# A two-helix minibinder against TsaB

The target was TsaB from Halanaerobiaceae, the dimerization subunit of the tRNA (adenosine(37)-N6)-threonylcarbamoyltransferase complex. Its site was a largely helical surface mixing hydrophobic, small polar and charged side chains.

Target sequence: MKGLKKMLVLGIDTSSPVAAIALVGEHGLLAEINIELIHRHSERLIPNIDYLFKETNYSIDELTGLAVGLGPGSFTGLRIGLSTIKTFAQVRKLPVKGLSTLDIMAYGAQACEGMILPLLDARRERVYCAMYDSWNKDIKKVKIWGDSALSVTELIERLKGVADSKKIYVMGNGFVQYQEVFNNASLELIPLSFVLNYPQGGLVAELGAYYLKKGLDDGYLAIKPNYLKRPQAEINWYKKESR

The binder had 64 residues, forming two helices joined by a loop.

Starting sequence: MAEEELKEVYRVYELFLGEFEKEFEEREDGEDEEDREKDLEIIEKFLEALWEFFEKRFRRKRRR

Computed backbone of the complex, before any changes:
């Protein structure tokens, strides 16, 4: 029996080189794929979603909701993930919950007693970051720094200003990328498991399902990626690319 | 032959392309021109995969 509520949520985050995909139902995680696609999100995302449905013997007709990582992260990756979710939502008339990618990552560390600092590489010695106080046990309610894009230098200075007795747990490719700089700054940062350096599909779907169960629907037409940086160049891409 | 779902996919294509056009027009000038061309090729491949997914679904339904 598939459960009394027939909940079925597909979660996707494509803001990073690792595509995070999961399907959760009434009884928990049905399937999860976290796969490094690098430059292949465009051609591999949909086949992996199809594989997920095939192996679990579900179809998009049975979905009751959708969850999507909004970034921050890759400009093109985010659009691919959002377009996938918007298409499924349009075809199936489904509610959608958008999630900060930093929130998804921090959700995986909610058992840590201390500060949680996910760091995503934003190139050019910058990181996307947020901070969470997890000693309350409900990490979803304890975000103390909003999603920000900072230089590594600015982040280090800000961390020195928060110096107290709490441990700071860190994860993400932004930490890995600039690890030498952080080490040289005499900060006591505690790295978490390296698999937590990217959003996990199960966490996307689980966190999204939690909000959807509370009746929170962002509306698939209205959701937008969290770029934290605006594109400045103006090119009508399908006019130029029609050649 | 277009199915009702394929028509809905076309509607999302129109919304998606409109959002892309606006976002490309607002794109930061400091970004590499080669990255823009790679992004557009990536988007085209994605749209083909998405279309194929729904087209396969249409074919399966017709056999019933």
């Amino acid at each position: 029996m598939k459960g009394l509520k027939k909940m079925l949520v597909l979660g996707i985050d494509t803001s990073s080189p690792v595509a995070a995909i999961a399907l959760v139902g009434e009884h928990g995680l049905l399937a999860e794929i976290n796969i490094e696609l690098i430059h292949r999100h465009s051609e591999r995302l949909i086949p992996n979603i199809d594989y997920l449905f095939k192996e679990t013997n579900y179809s998009i007709d049975e979905l009751t909701g959708l969850a999507v990582g909004l970034g921050p992260g890759s400009f093109t990756g985010l659009r691919i993930g959002l377009s996938t979710i918007k298409t499924f939502a349009q075809v199936r008339k489904l509610p959608v919950k958008g999630l900060s990618t930093l929130d998804i990552m921090a959700y995986g560390a909610q058992a840590c007693e201390g500060m949680i600092l996910p760091l995503l590489d934003a190139r050019r010695e910058r990181v996307y970051c947020a901070m969470y106080d997890s000693w309350n046990k409900d990490i979803k309610k304890v975000k103390i720094w909003g999603d920000s894009a900072l230089s590594v230098t600015e982040l280090i200075e800000r961390l020195k200003g928060v110096a107290d007795s709490k441990k700071i747990y860190v994860m993400g490719n932004g930490f890995v990328q600039y690890q030498e700089v952080f080490n040289n700054a005499s900060l006591e940062l505690i790295p978490l498991s390296f698999v937590l350096n990217y959003p996990q599909g199960g966490l996307v779907a689980e966190l999204g399902a939690y909000y959807l169960k509370k009746g929170l629907d962002d509306g698939y037409l209205a959701i937008k990626p969290n770029y934290l940086k605006r594109p400045q160049a103006e090119i009508n891409w399908y006019k130029k690319e029609s050649r | 032959m277009a199915e009702e779902e394929l028509k809905e996919v076309y509607r999302v294509y129109e919304l998606f392309l409109g959002e892309f056009e606006k976002e490309f027009e607002e794109r930061e000038d400091g970004e590499d021109e080669e990255d823009r061309e790679k992004d557009l090729e990536i988007i085209e491949k994605f749209l083909e995969a998405l279309w194929e997914f729904f087209e396969k679904r249409f074919r399966r339904k017709r056999r019933r």

All structures and binding effects here were computed rather than measured, and may be mistaken. Each variant was made from the current lead, the best design up to that point, and compared with it. Mutations always refer to the binder.

## The centre of the site and its rim

Put simply, F46H was predicted to make the binder stick more tightly. The phenylalanine, in helix 2, had rested against target S42, I46, I80, S83 and T84. Histidine still packed against S42, I46 and I80, but also hydrogen-bonded to S83, T84 and the I80 backbone. A ring with polar nitrogens probably suited this partly polar pocket better. The variant became the current lead.

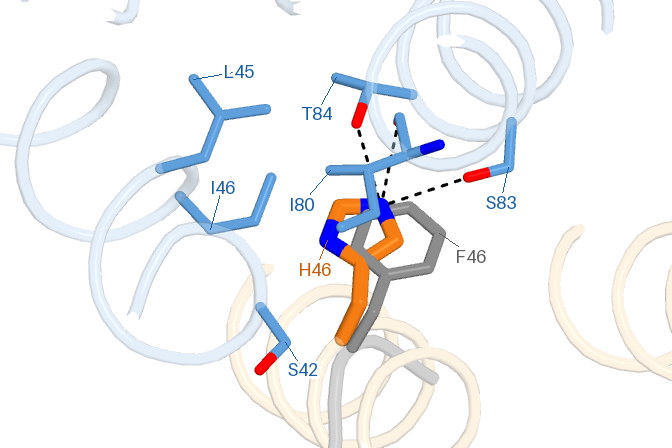
F46H, with the old side chain gray, the new one orange and target residues, including I80, S83 and T84, blue. In every panel, a dashed line is a polar contact in that particular model; the text counts only contacts that most of the models share.

R27E+A49V yielded a binder expected to grip about as firmly as the current lead. Position 27 exchanged contact with target F75 for a salt bridge to target R79, while V49 lay against target I46 as alanine had. Elsewhere, binder K61 paired with target D61 and binder F20 left F75. Gains and losses may have cancelled, and neither mutation was kept.

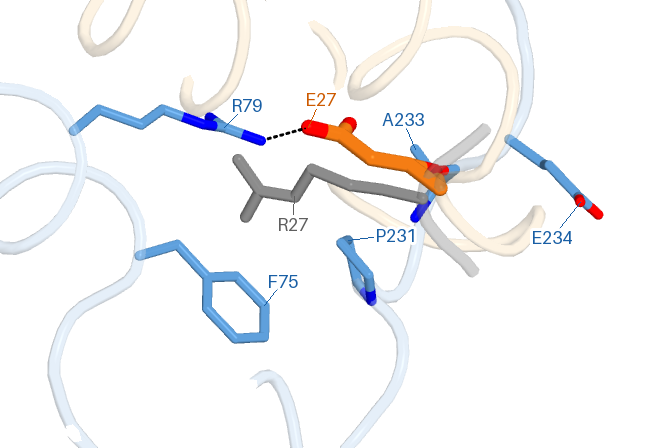
R27E, shown with target F75, R79 and E234.

For R27L, the prediction was essentially unchanged binding. Leucine retained arginine's contact with target F75 and also reached target Y227. Nonpolar contact with these rings brought no evident advantage, so R27 stayed.

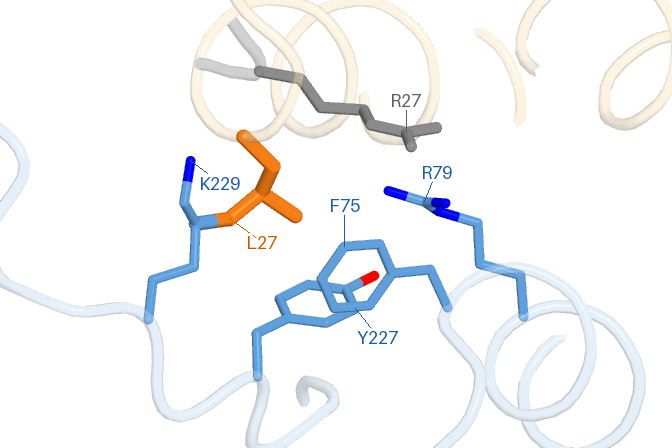
R27L, shown with target F75, R79 and Y227.

The complex bearing I42A was likely about as tight as that of the current lead. Isoleucine had packed against target S42 and T76, with a backbone hydrogen bond to S42, whereas alanine only grazed them. Those contacts apparently contributed little. The mutation was not retained.

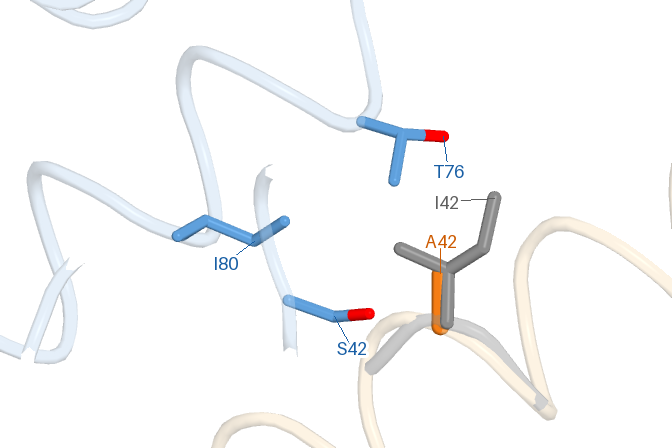
I42A, shown with target S42, T76 and I80.

Compared with the current lead, the G18E variant showed no real change in predicted affinity. Neither glycine nor glutamate made lasting contact with the target. Glutamate generally favors helices more than glycine does, but no benefit appeared, and G18 remained.

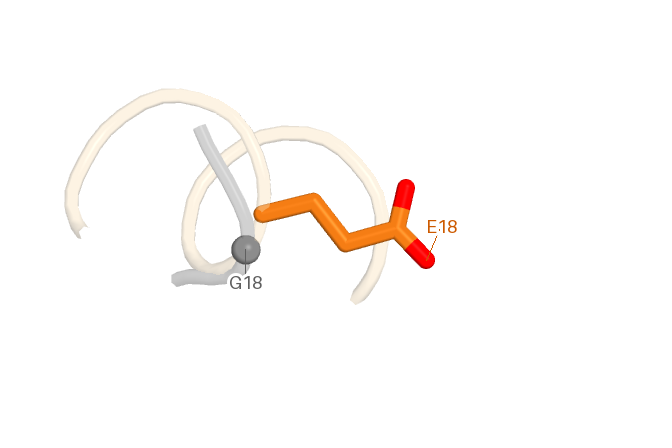
G18E, with no target residue near enough to draw.

E28D+K45I left the modelled binder sticking much as before. Loop residue 28 went from brushing target Q232 and I235 to brushing R230. Position 45 gave up a salt bridge to target E43 and settled against target S42, suggesting that the bridge was dispensable. Both mutations were dropped.

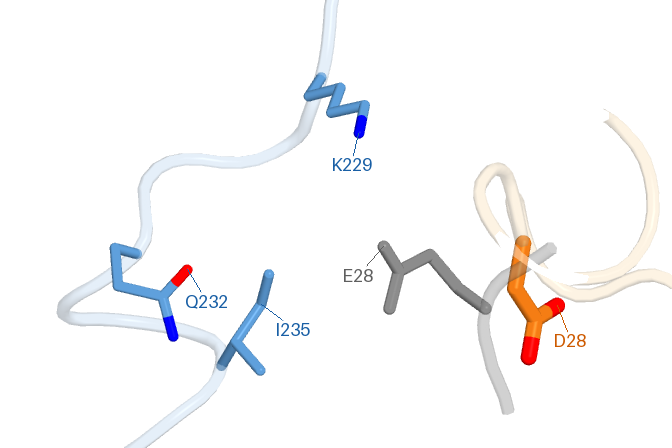
E28D, shown with target K229, Q232 and I235.

## The helical face around target T87

V12F+E23K yielded a binder predicted to grip less firmly than the current lead. F12 kept valine's contacts with target T87 and Q90 and extended to S83 and K86, but K23 lost glutamate's salt bridge to target R79. Placing a positive charge near arginine was a plausible cause, although crowding by the new ring could not be excluded. The pair was rejected.

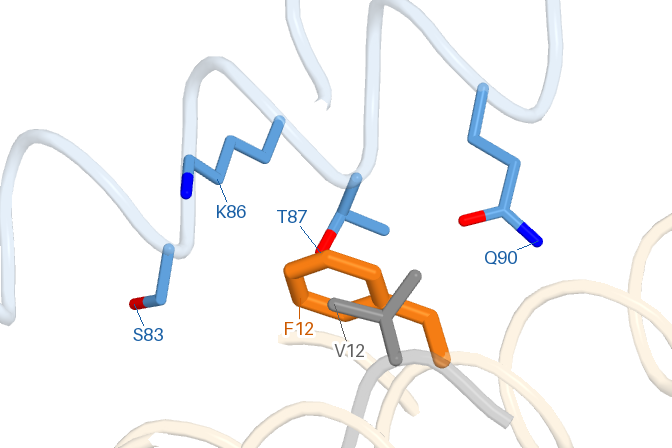
V12F, shown with target S83, K86, T87 and Q90.

For E8F+F53M, computed binding was greatly weakened. E8 had hydrogen-bonded to target Q90, and F53 had covered target I46, D50, I60 and F88. The variant could not be placed reliably on the target, leaving its contacts unknown. Removing the ring from that mostly hydrophobic patch may have mattered, but neither mutation was tested alone. Both were discarded.

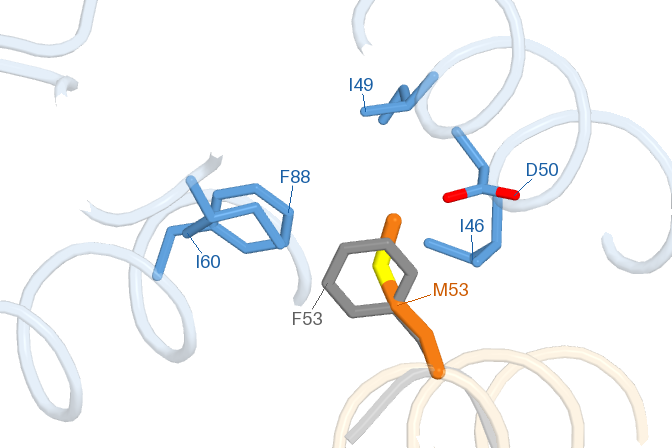
F53M, shown with target I46, D50, I60 and F88.

The complex with E28A+F54Y was likely little different in strength from that of the current lead. A28 lost glutamate's faint contacts. Y54 kept phenylalanine's packing against target T87, F88 and V91, though not I60, so another aromatic ring seemed acceptable there. The current lead stood.

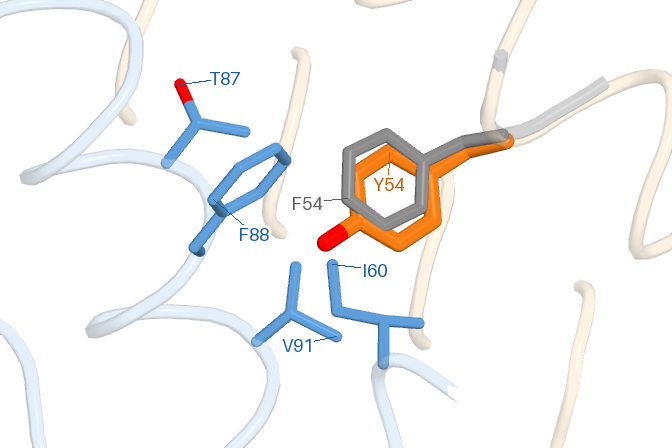
F54Y, shown with target I60, T87, F88 and V91.

Against the current lead, V12L+L50K showed a large loss of predicted affinity. V12 had contacted target T87 and Q90, and L50 target I46 and T87; the variant had no dependable binding geometry. Burying lysine's charge in place of leucine was a plausible cost, though this pair alone could not establish it. The variant was set aside.

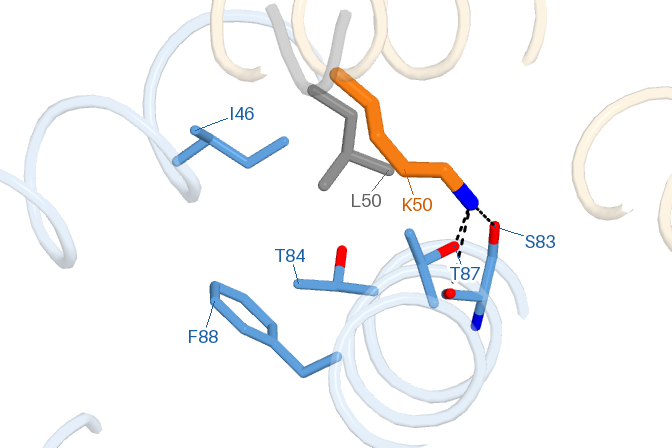
L50K, shown with target I46, T84, T87 and F88.

V12L+I43F made the modelled binder stick far more tightly. L12 touched target T87 and Q90, as valine had. Position 43 shifted from target T76 to R79, I80 and S83, where the broad ring may have filled space better. Binder E19 also gained a salt bridge to R79, while binder F16 and F20 reached target K86 and T76, respectively. Neither mutation could be credited alone, and both entered the current lead. That L12 was accommodated here pointed to L50K as the earlier problem.

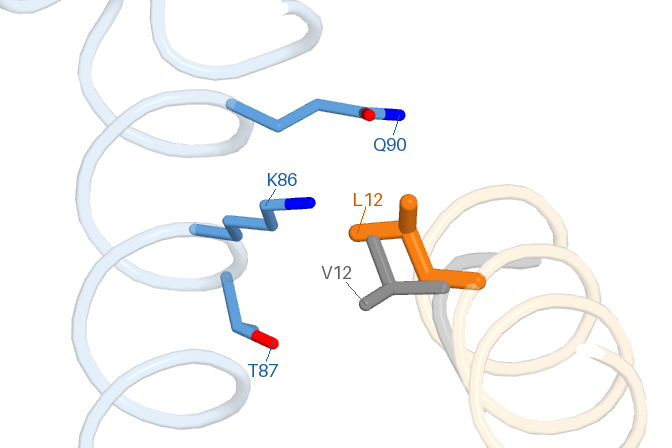
V12L, shown with target K86, T87 and Q90.

## The flanks around target F75 and V91

F24V+E28D yielded a binder expected to hold about as firmly as the current lead. Valine still reached target F75, while residue 28 lost contact with target I235. The binder's E19 bridge to target R79 and E23 hydrogen bond to target Y227 also disappeared, suggesting that neither was essential. The pair was not kept.

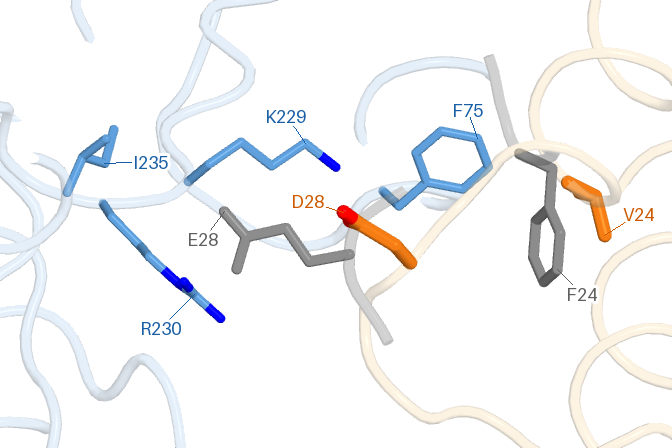
F24V+E28D, shown with target F75, K229, R230 and I235.

For E8L+E31K, predicted binding improved. L8 replaced a hydrogen bond to target Q90 with packing against Q90 and V91, whereas residue 31 had no stable target contact before or after. Binder R27 gained contact with target Y227, and binder K56 paired with target D50. Leucine plausibly suited the nonpolar V91, but the loop's charge reversal could have helped indirectly. Both mutations were carried forward.

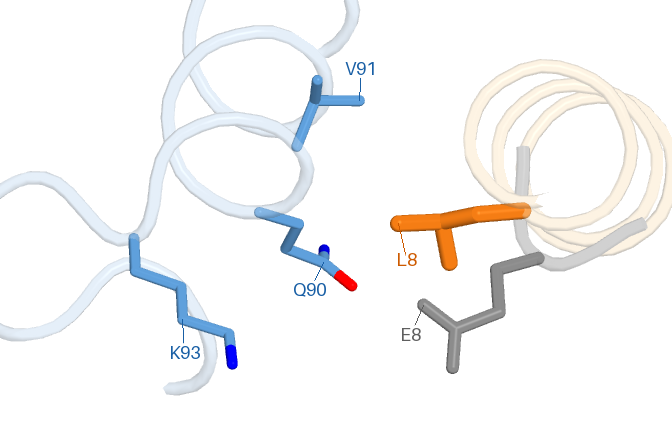
E8L, shown with target Q90, V91 and K93.

The complex bearing G30F+K45T was likely no tighter or looser than that of the current lead. F30 reached target F75, which glycine had not, and T45 rested on target E43, which lysine had only skimmed. These peripheral contacts seemed to add little and were not adopted.

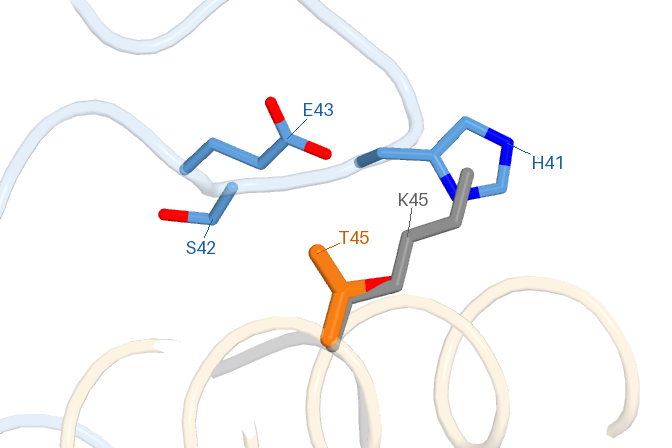
K45T, shown with target H41, S42 and E43.

In comparison with the current lead, F54Q showed a large loss of computed affinity. Glutamine still touched target T87 and F88 but lost I60 and V91. Tyrosine had earlier lost I60 without evident cost, so the likelier cause was replacing an aromatic ring with a polar amide in a hydrophobic patch. F54 was retained.

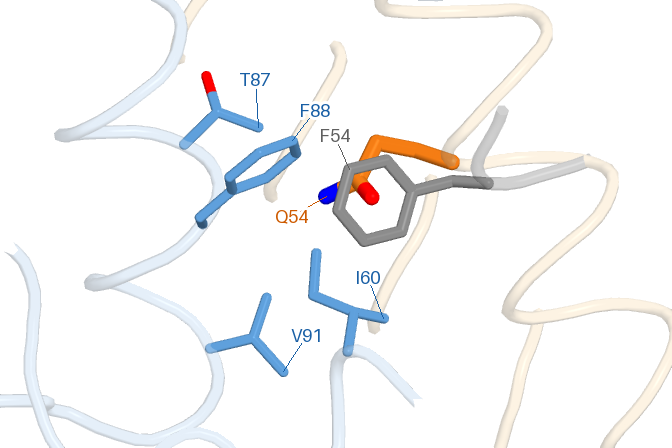
F54Q, shown with target I60, T87, F88 and V91.

## The whole interface

The best design carried E8L+V12L+E31K+I43F+F46H. It was predicted to bind far better than the start, with a confidently modelled interface.

Final sequence: MAEEELKLVYRLYELFLGEFEKEFEEREDGKDEEDREKDLEIFEKHLEALWEFFEKRFRRKRRR

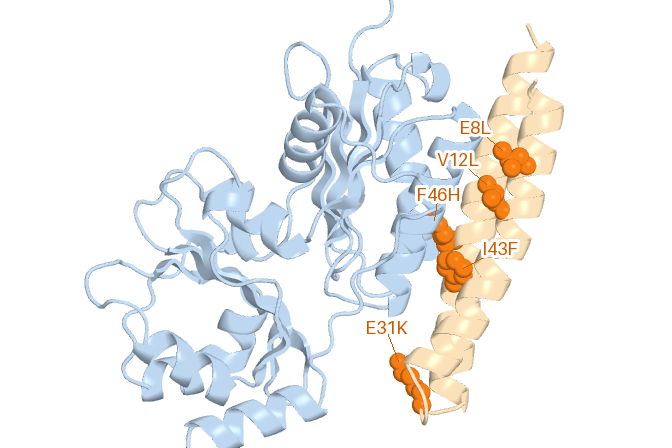
The final complex, with the target pale blue, the binder pale orange and the mutated side chains as orange spheres.

The predictions favored a hydrophobic helix 2 face around a polar anchor, histidine 46, which hydrogen-bonded to target S83 and T84. That face had leucine at 50 and aromatic rings at 43, 53 and 54, together covering target I46, I60, I80, F88 and V91. On helix 1, they favored leucines at 8 and 12 near target Q90, and an acidic residue at 23 facing target R79. Among these positions, only 46 and 54 were tested in isolation.

The changes to avoid were glutamine at 54 and, less certainly, lysine at 23 or 50 and loss of the ring at 53. Extra contacts at binder positions 27, 30 and 45 offered no predicted gain.